Researcher: The target is 6-carboxy-5,6,7,8-tetrahydropterin synthase, and the binder is an antibody Fv.

Target sequence: MAKYALGVNTDFTAKHYLAGGDFGPEGEPHAHDYRVEVVLEGDRLDEHGFLVDIVRVKAELGELVDRYRDNMLNDLPEFAGTSTGCEIFSRVVAEALRERLGLAGISRLRVKIWESAEAWAETRLDISPE

Starting design: VH: EVQLQESGPSLVKPSQTLSLTCSVTGDSITEDNWSWIRKFPGNKLEYMGYIGLSGNTKYHPSLKSRISITRDTSKNQYYLQLNSVTTEDTATYYCARGLLDYWGQGTSVTVSS VL: DIVLTQSPATLSVTPGDSVSLSCRASQSISKYLHWYQQKSHESPRLLIKYATKLESGIPSRFSGSGSGTDFTLSINSVETEDFGMYFCQQFYSYPLTFGGGTKLEIK

In silico complex, binder last:
């Protein structure tokens, strides 16, 4: 039950196809205009009143987005062998951010991937104290 | 706990096909990609390729004319076939999961007449 | 293919010494690098993922640093069980590639 939350988002286009079954047109390469939304939650602020360094969060998210933008997700090693659906995409991003960010004072990381204005999937990671 | 175990012949004659099996327990092979890697004498590691969720494969370019990776999802096993082997294919062969977080014990294969 | 160059090829130390092992990539691979330990007759063991994250169950004397092209594995106060081969491996793009290894041996 976190007292504070900080969120950032950004938009990008990437390509994918659904793998591992007969998905008709979704099984063929196609593009989405994705939005990724990242929320960090915690109970404590630092001596300057910040939950987390938002500039650092934006920079790390930007590097991930630059890797995905205009690429075929299925060709990236972190997606290989997966269906590349929004659920998996949100997990891949959440796990990458957990490894890339300093999360002192953060109790939860949430990553939401919108594949359209109307549809999204989200991964939630509880963060253990370091 | 995920476990991988390689099995197959330890000696293969030149020009024959090397066939290896990886048996996986503690995870389903339909939910990740599964790789073959080999280590040559002298400790050089080479990534050979994978089979993924859809049964799609990706192979190292230097091997693509000779390699085949297949699977049997009912047995939770996947396989390596390497055609037309030479003594340069002598190595320890490993199976591994995904981004190579779990590895089998390895199986030593010698190619010799 | 992305080439990973490890140095030194061999590092001879006394238990209790602290050491650093280098891995250099032929192009930027961001943080998409793993470190492995391999002892004689064993399979590789994942130590560090994403260049800096210690794998569960690995002693805290191991640490990783770096991003882009230059990466370091550090061992603070080497123990006798640490002798063996160390490999870096990139997962930025296929084919996945490995460094040539550094042998850590007793002086």
């Amino acid at each position: 039950m976190a007292k504070y939350a900080l969120g950032v988002n950004t938009d990008f286009t990437a390509k994918h196809y659904l793998a591992g079954g007969d998905f008709g047109p979704e099984g063929e390469p196609h593009a989405h205009d994705y939005r990724v939304e990242v929320v960090l939650e915690g109970d404590r602020l630092d001596e300057h009143g910040f939950l987390v360094d938002i500039v650092r969060v934006k920079a790390e998210l930007g590097e991930l987005v630059d890797r995905y933008r205009d690429n075929m997700l299925n060709d990236l090693p972190e997606f290989a062998g997966t269906s590349t659906g929004c659920e998996i995409f949100s997990r891949v991003v959440a796990e990458a951010l957990r490894e890339r960010l300093g999360l002192a004072g953060i109790s939860r990381l949430r990553v939401k991937i919108w594949e359209s204005a109307e549809a999204w999937a989200e991964t939630r990671l509880d963060i253990s104290p370091e | 706990e995920v476990q991988l175990q390689e099995s197959g012949p330890s000696l293969v004659k030149p020009s024959q096909t090397l066939s290896l099996t990886c048996s996986v327990t503690g995870d389903s092979i339909t939910e990740d990609n599964w790789s073959w890697i080999r280590k040559f004498p002298g400790n050089k590691l080479e990534y050979m390729g994978y089979i993924g969720l859809s049964g799609n494969t990706k192979y190292h370019p230097s091997l693509k004319s000779r390699i085949s990776i297949t699977r049997d999802t009912s047995k939770n096993q996947y396989y390596l076939q390497l055609n037309s082997v030479t003594t340069e294919d002598t190595a320890t062969y490993y199976c591994a999961r995904g981004l190579l977080d779990y590895w089998g014990q390895g199986t030593s294969v010698t190619v010799s007449s | 293919d992305i080439v990973l160059t490890q140095s030194p090829a061999t590092l001879s130390v006394t238990p209790g010494d602290s050491v650093s092992l280098s891995c250099r990539a032929s192009q930027s691979i961001s943080k998409y690098l793993h470190w492995y330990q391999q002892k004689s007759h064993e399979s590789p063991r994942l130590l560090i993922k994403y260049a800096t994250k210690l794998e569960s169950g690995i002693p805290s004397r191991f640490s990783g640093s770096g991003s882009g092209t230059d990466f370091t594995l550090s061992i603070n106060s080497v123990e006798t069980e640490d002798f063996g081969m160390y490999f870096c491996q990139q997962f930025y793009s296929y084919p996945l590639t490995f460094g040539g290894g550094t042998k850590l041996e007793i002086k």

Where does the antibody sit?

Modeller: On a patch of helices and loops. The light chain meets the target's Arg67, Pro77 and Glu99, while the heavy chain covers the stretch from Pro77 to Thr82. Numbering runs sequentially along each chain, not by an antibody scheme. Every structure and every effect on binding here is computed rather than measured.

Researcher: Suppose someone swaps in light-chain F91W, in CDR-L3. Is that an upgrade?

Modeller: No, a large predicted downgrade. Phe91 only grazes the target's Arg67 and Pro77, and with tryptophan the complex can't be modelled reliably. The larger ring may not fit within the loop.

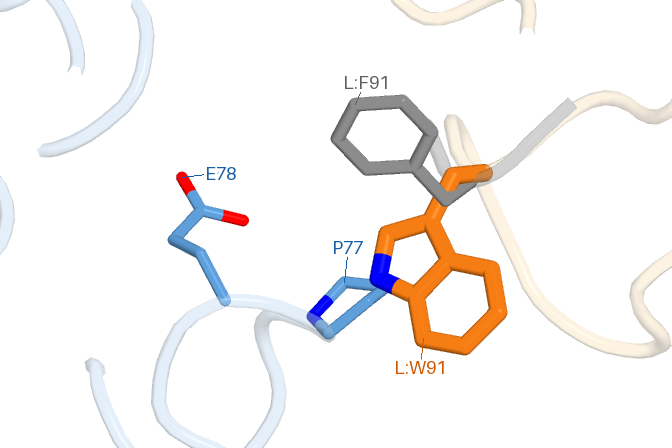
Light-chain F91W, overlaid on the earlier design's pose near target Pro77 and Glu78, with the old side chain gray, the new one orange and target residues blue. Here and below, any dashes link polar atoms that lie close in one sampled model; the discussion ignores those that don't recur across predictions.

Researcher: Would heavy-chain G52A, in CDR-H2, beat the starting design?

Modeller: Probably not; it is predicted to fall short. Gly52 lightly touches the target's Gly81, and the alanine design finds no dependable placement. Even a methyl group may crowd this spot.

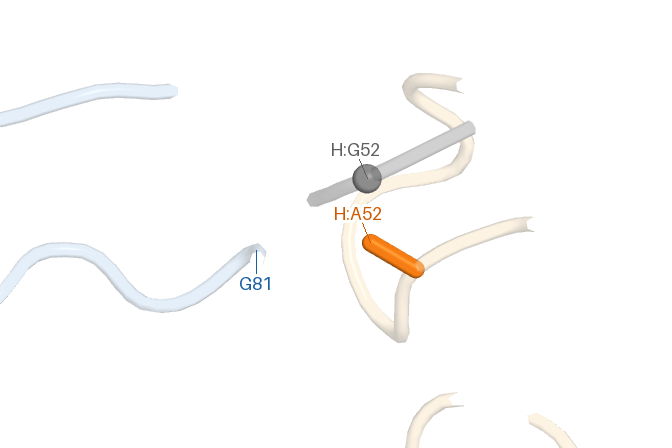
Heavy-chain G52A beside target Gly81.

Researcher: What is the expected outcome of heavy-chain N33Y, in CDR-H1?

Modeller: Probably unchanged binding. Asn33 hydrogen-bonds to the backbone of the target's Ala80. Tyrosine bonds to the backbone of Pro77 instead, and both rest against Ala80. It looks like an even trade, so Asn33 stays.

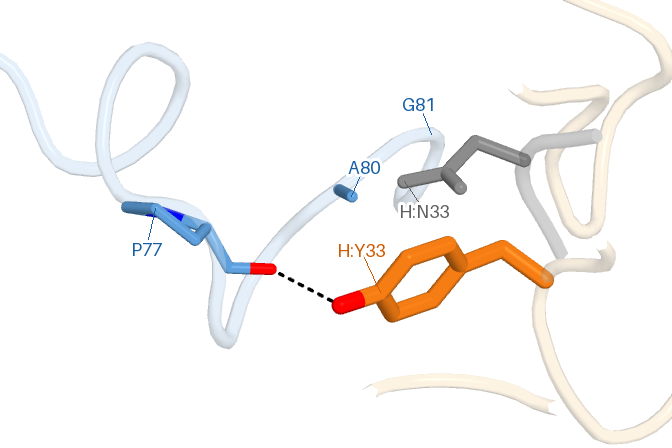
Heavy-chain N33Y with target Pro77, Ala80 and Gly81.

Researcher: Would you keep or drop light-chain Y92S+Y94D, in CDR-L3?

Modeller: Drop it; predicted binding suffers badly. Tyr92 makes a backbone hydrogen bond to the target's Arg67, and Tyr94 covers Pro77 and Ala80. The new design has no trustworthy pose. Aspartate may be unwelcome on that nonpolar surface, but the mutations can't be judged separately.

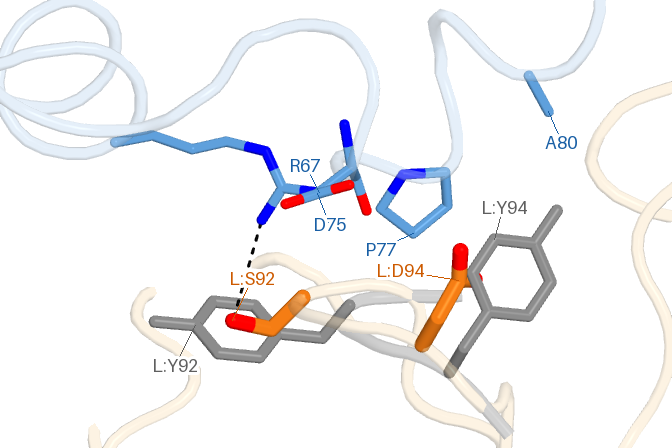
Light-chain Y92S+Y94D with target Arg67, Asp75, Pro77 and Ala80.

Researcher: Does heavy-chain L53V plus light-chain L96I hurt binding?

Modeller: No, predicted binding is essentially unchanged. In CDR-H2, valine keeps Leu53's backbone hydrogen bond with the target's Gly81 but no longer nestles against Gly81 and Thr82. In CDR-L3, isoleucine loses Leu96's steady contact with Pro77. Those nonpolar contacts seem to count for little here. The starting design remains the current lead.

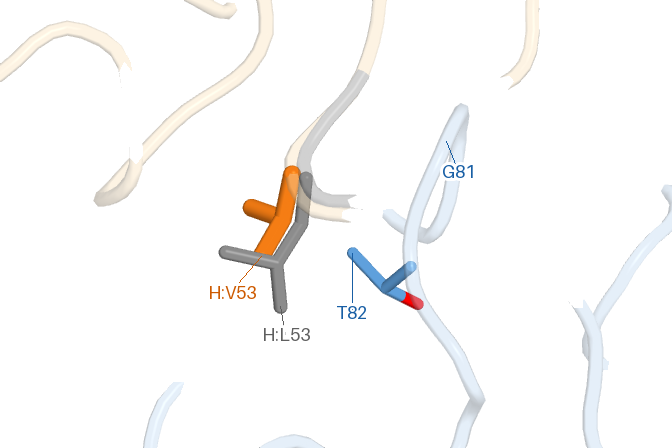
Heavy-chain L53V near target Gly81 and Thr82, with the old binder overlaid on the new pose.

Researcher: Is heavy-chain N56I plus light-chain Y32F an upgrade?

Modeller: Yes, a predicted upgrade, and this becomes the current lead. Asn56, in CDR-H2, has no lasting target contact, whereas isoleucine reaches the target's Ala19. In CDR-L1, phenylalanine lies against Arg67 just as Tyr32 does. Light-chain Ser30 also gains a hydrogen bond to the target's Glu63, and light-chain Tyr50 meets Ala96. The added nonpolar contact plausibly helps, though neither mutation can take sole credit.

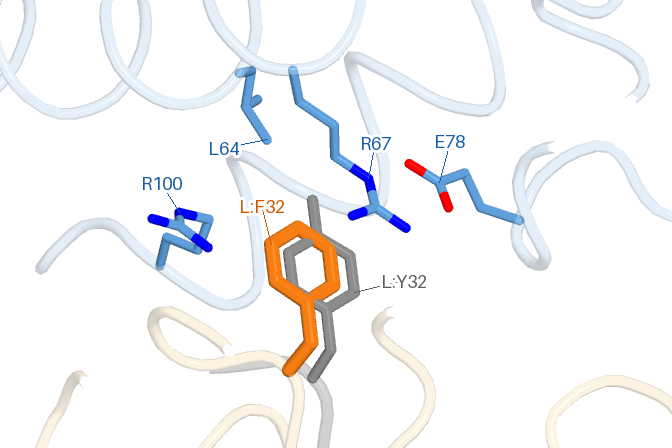
Light-chain Y32F among target Leu64, Arg67, Glu78 and Arg100.

Researcher: Would light-chain Y94L beat the current lead?

Modeller: Most likely, yes, and it is carried forward. Tyr94 touches the target's Pro77 and Ala80, while leucine touches only Pro77. Light-chain Lys49, in the framework, gains contact with the target's Glu99. Perhaps a smaller nonpolar side chain suits the proline ring and lets the antibody settle closer elsewhere.

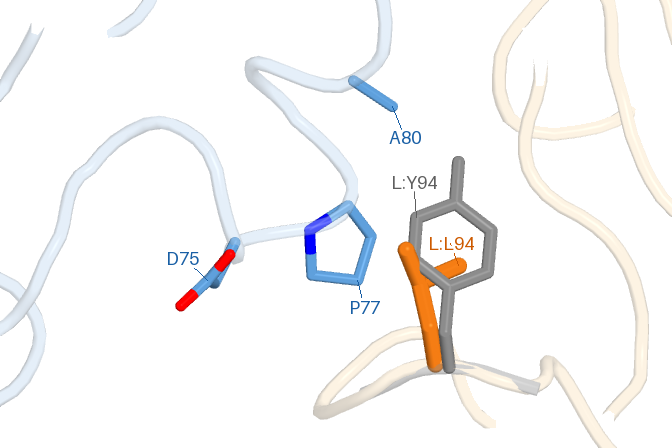
Light-chain Y94L with target Asp75, Pro77 and Ala80.

Researcher: What do you expect from light-chain K53R, in CDR-L2?

Modeller: Probably diminished binding, so Lys53 stays. Lysine leans against the target's Glu99. Arginine does too, and adds a hydrogen bond to that residue's backbone. The contacts don't explain the loss.

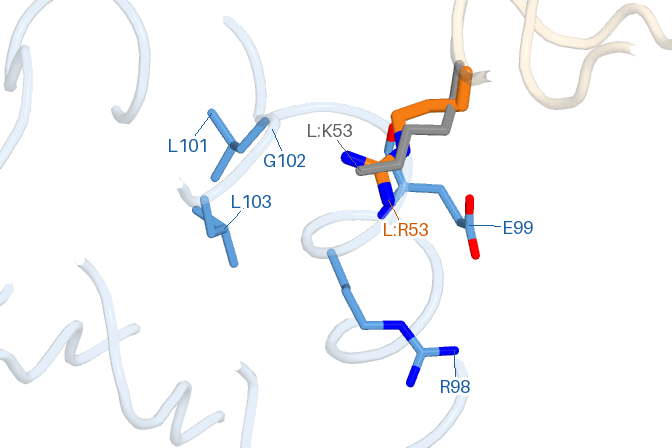
Light-chain K53R near target Arg98, Glu99 and Leu101.

Researcher: Keep or drop heavy-chain L53K?

Modeller: Drop it; modelled binding suffers. Leu53 has the backbone hydrogen bond with the target's Gly81 and touches Thr82. Lysine loses both and brings a positive charge close to the target's Arg91, so repulsion is a likely cause. Light-chain Lys49 also lets go of Glu99.

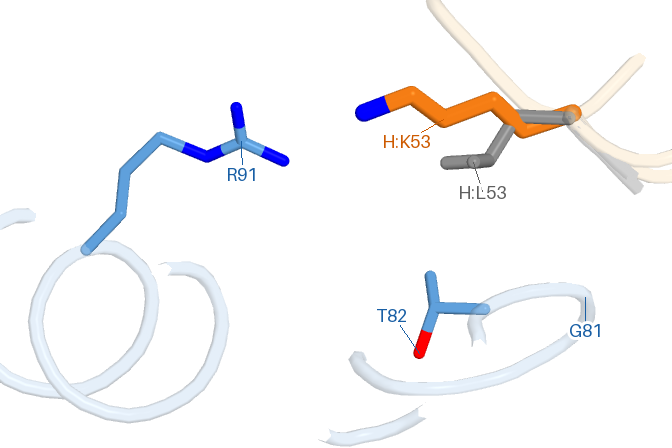
Heavy-chain L53K with target Gly81, Thr82 and Arg91.

Researcher: Does light-chain F91S+S93A, in CDR-L3, hurt binding?

Modeller: Yes, severely, by the prediction, so it is dropped. In the current lead, Phe91 has a backbone hydrogen bond to the target's Arg67, and serine keeps it. Position 93 skims Pro77 either way. The losses lie elsewhere: light-chain Lys31 leaves the target's Arg100, and light-chain Tyr50 leaves Ala96 and Arg100. The phenyl ring may brace neighbouring loops, though this pair doesn't isolate it.

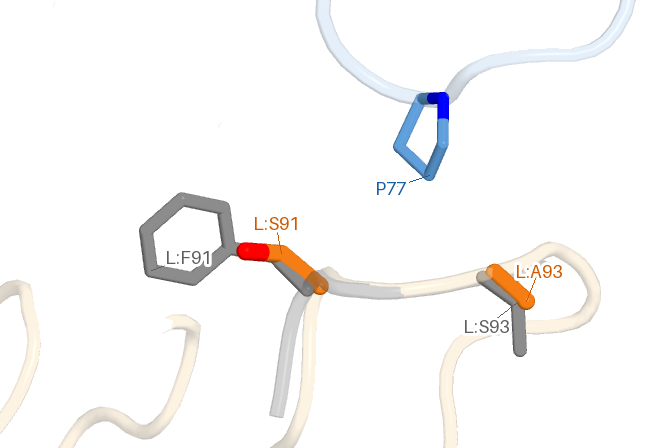
Light-chain F91S+S93A near target Pro77.

Researcher: Suppose light-chain F91L goes in alone. An upgrade?

Modeller: No, a predicted downgrade. Leucine loses the backbone bond to the target's Arg67 and only brushes Arg67 and Pro77. Light-chain Lys31, Lys49 and Tyr50 lose contacts with the target's Arg100, Glu99 and Ala96, respectively. With tryptophan also faring poorly, I infer that phenylalanine's particular size and shape position the light chain, so it stays.

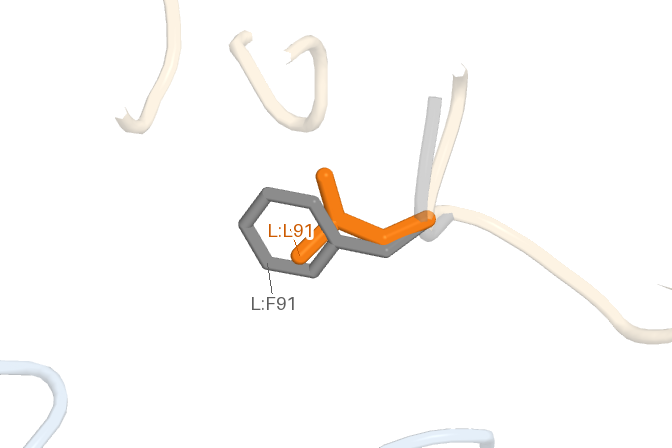
Light-chain F91L, with no target residue close enough to be drawn.

Researcher: Would light-chain F91V+Y92L beat the current lead?

Modeller: Probably not; it is predicted to fall far short. Both original residues hydrogen-bond through their backbones to the target's Arg67, and the new design can't be placed with any certainty. Removing both rings may distort the loop that presents those bonds.

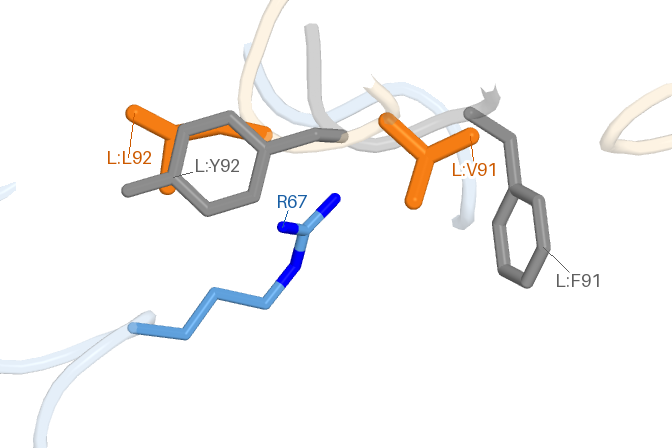
Light-chain F91V+Y92L beside target Arg67.

Researcher: What is the expected outcome of light-chain K31V, in CDR-L1?

Modeller: Probably diminished binding, so Lys31 stays. In the current lead it forms a salt bridge with the target's Glu60 and lies along Arg100. Valine, short and uncharged, loses the bridge and hardly reaches Arg100, which plausibly explains the drop.

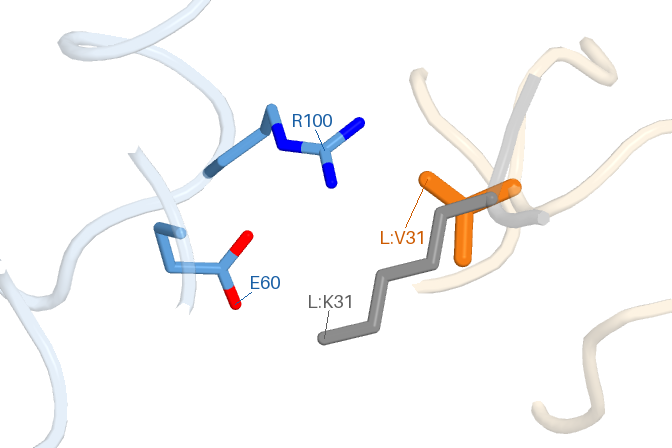
Light-chain K31V with target Glu60 and Arg100.

Researcher: Would you keep light-chain S93F?

Modeller: Drop it; predicted binding suffers. Ser93 is at the fringe of the target's Pro77, while phenylalanine settles against Leu76. Heavy-chain Ile56 gains the target's Gly20, but light-chain Lys31 loses Arg100. The bulky ring may shift the antibody unfavorably, though the contacts don't settle it.

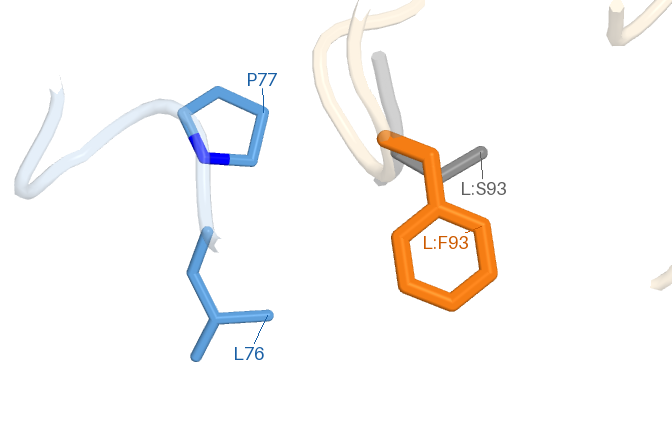
Light-chain S93F with target Leu76 and Pro77.

Researcher: Does heavy-chain Y50L, in CDR-H2, hurt binding?

Modeller: No, it is predicted to help, and it becomes the current lead. Tyr50 touches the target's Ala80 and Gly81 and hydrogen-bonds to the Gly81 backbone. Leucine keeps only Ala80, and light-chain Lys53 loses the target's Glu99. However, heavy-chain Glu31 gains a salt bridge with the target's Arg91, and heavy-chain Ile56 adds Gly20 and Gly81. The smaller side chain seems to let its neighbours close in.

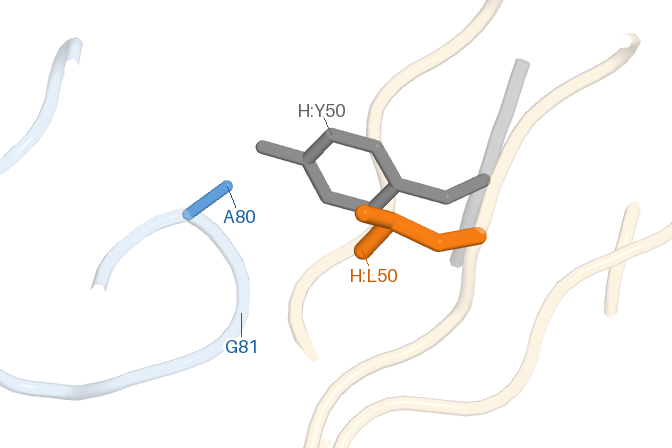
Heavy-chain Y50L with target Ala80 and Gly81.

Researcher: Is heavy-chain L53M an upgrade?

Modeller: No, the prediction is more of a wash, so Leu53 stays. Methionine keeps the backbone bond with the target's Gly81 and the Thr82 contact, and extends to Ile88. As with valine, the amount of nonpolar contact seems to matter little while that bond holds.

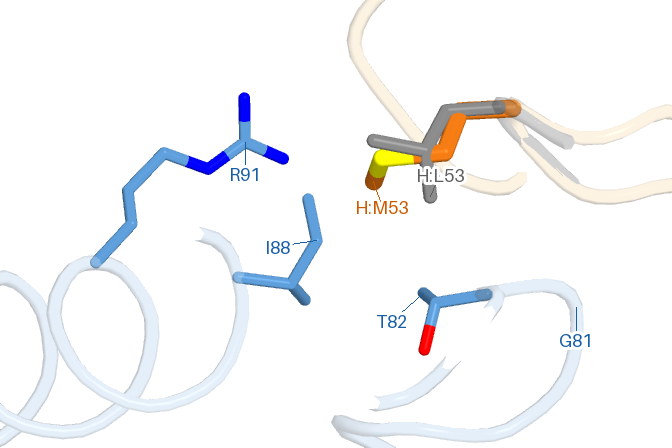
Heavy-chain L53M with target Gly81, Thr82, Ile88 and Arg91.

Researcher: Would light-chain S30H, in CDR-L1, beat the current lead?

Modeller: Probably not; they are predicted to be even, and Ser30 stays. By now serine has only a glancing contact with the target's Glu63, and histidine holds no steady contact, so little appears to be at stake.

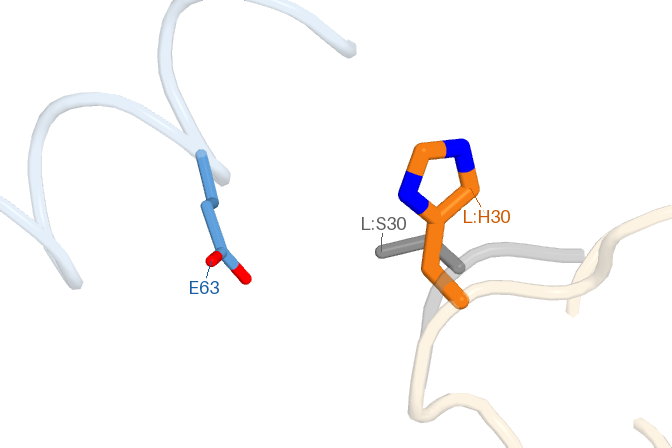
Light-chain S30H near target Glu63.

Researcher: Which design is best overall?

Modeller: The one with heavy-chain Y50L+N56I and light-chain Y32F+Y94L. It is predicted to bind far better than the start, with a confidently modelled interface.

Its sequence: VH: EVQLQESGPSLVKPSQTLSLTCSVTGDSITEDNWSWIRKFPGNKLEYMGLIGLSGITKYHPSLKSRISITRDTSKNQYYLQLNSVTTEDTATYYCARGLLDYWGQGTSVTVSS VL: DIVLTQSPATLSVTPGDSVSLSCRASQSISKFLHWYQQKSHESPRLLIKYATKLESGIPSRFSGSGSGTDFTLSINSVETEDFGMYFCQQFYSLPLTFGGGTKLEIK

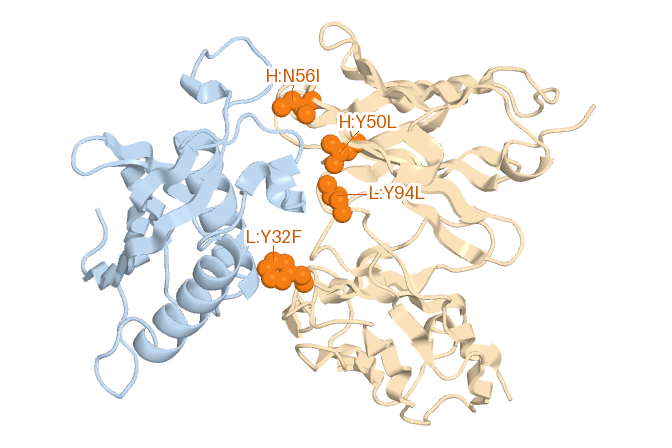
The final complex, with the target pale blue, the binder pale orange and side chains that differ from the start as orange spheres.

Researcher: So what does this target want from a binder?

Modeller: The predictions favor medium-sized nonpolar side chains over the target's Pro77 to Thr82 stretch. Light-chain Leu94 and Leu96 and heavy-chain Leu99 surround Pro77, heavy-chain Leu50 covers Ala80, and heavy-chain Ile56 spans Ala19, Gly20, Gly81 and Thr82. Leucine does better than tyrosine at light-chain 94 and heavy-chain 50, despite making less direct contact. Heavy-chain 53 suits an uncharged, nonpolar residue that preserves the backbone bond with Gly81.

At the target's Arg67, they favor light-chain Phe91 and Tyr92 with their backbone hydrogen bonds, and an aromatic ring at light-chain 32. Around this core the charges pair up: light-chain Lys31 with the target's Glu60, light-chain Lys49 with Glu99, and heavy-chain Glu31 with Arg91. Light-chain Tyr50 lies across the target's Ala96, Glu99 and Arg100.

The modelling argues against replacing light-chain Phe91, trading light-chain Lys31 for valine or Lys53 for arginine, adding bulk at heavy-chain Gly52 or light-chain Ser93, and putting a positive charge at heavy-chain 53, next to the target's Arg91.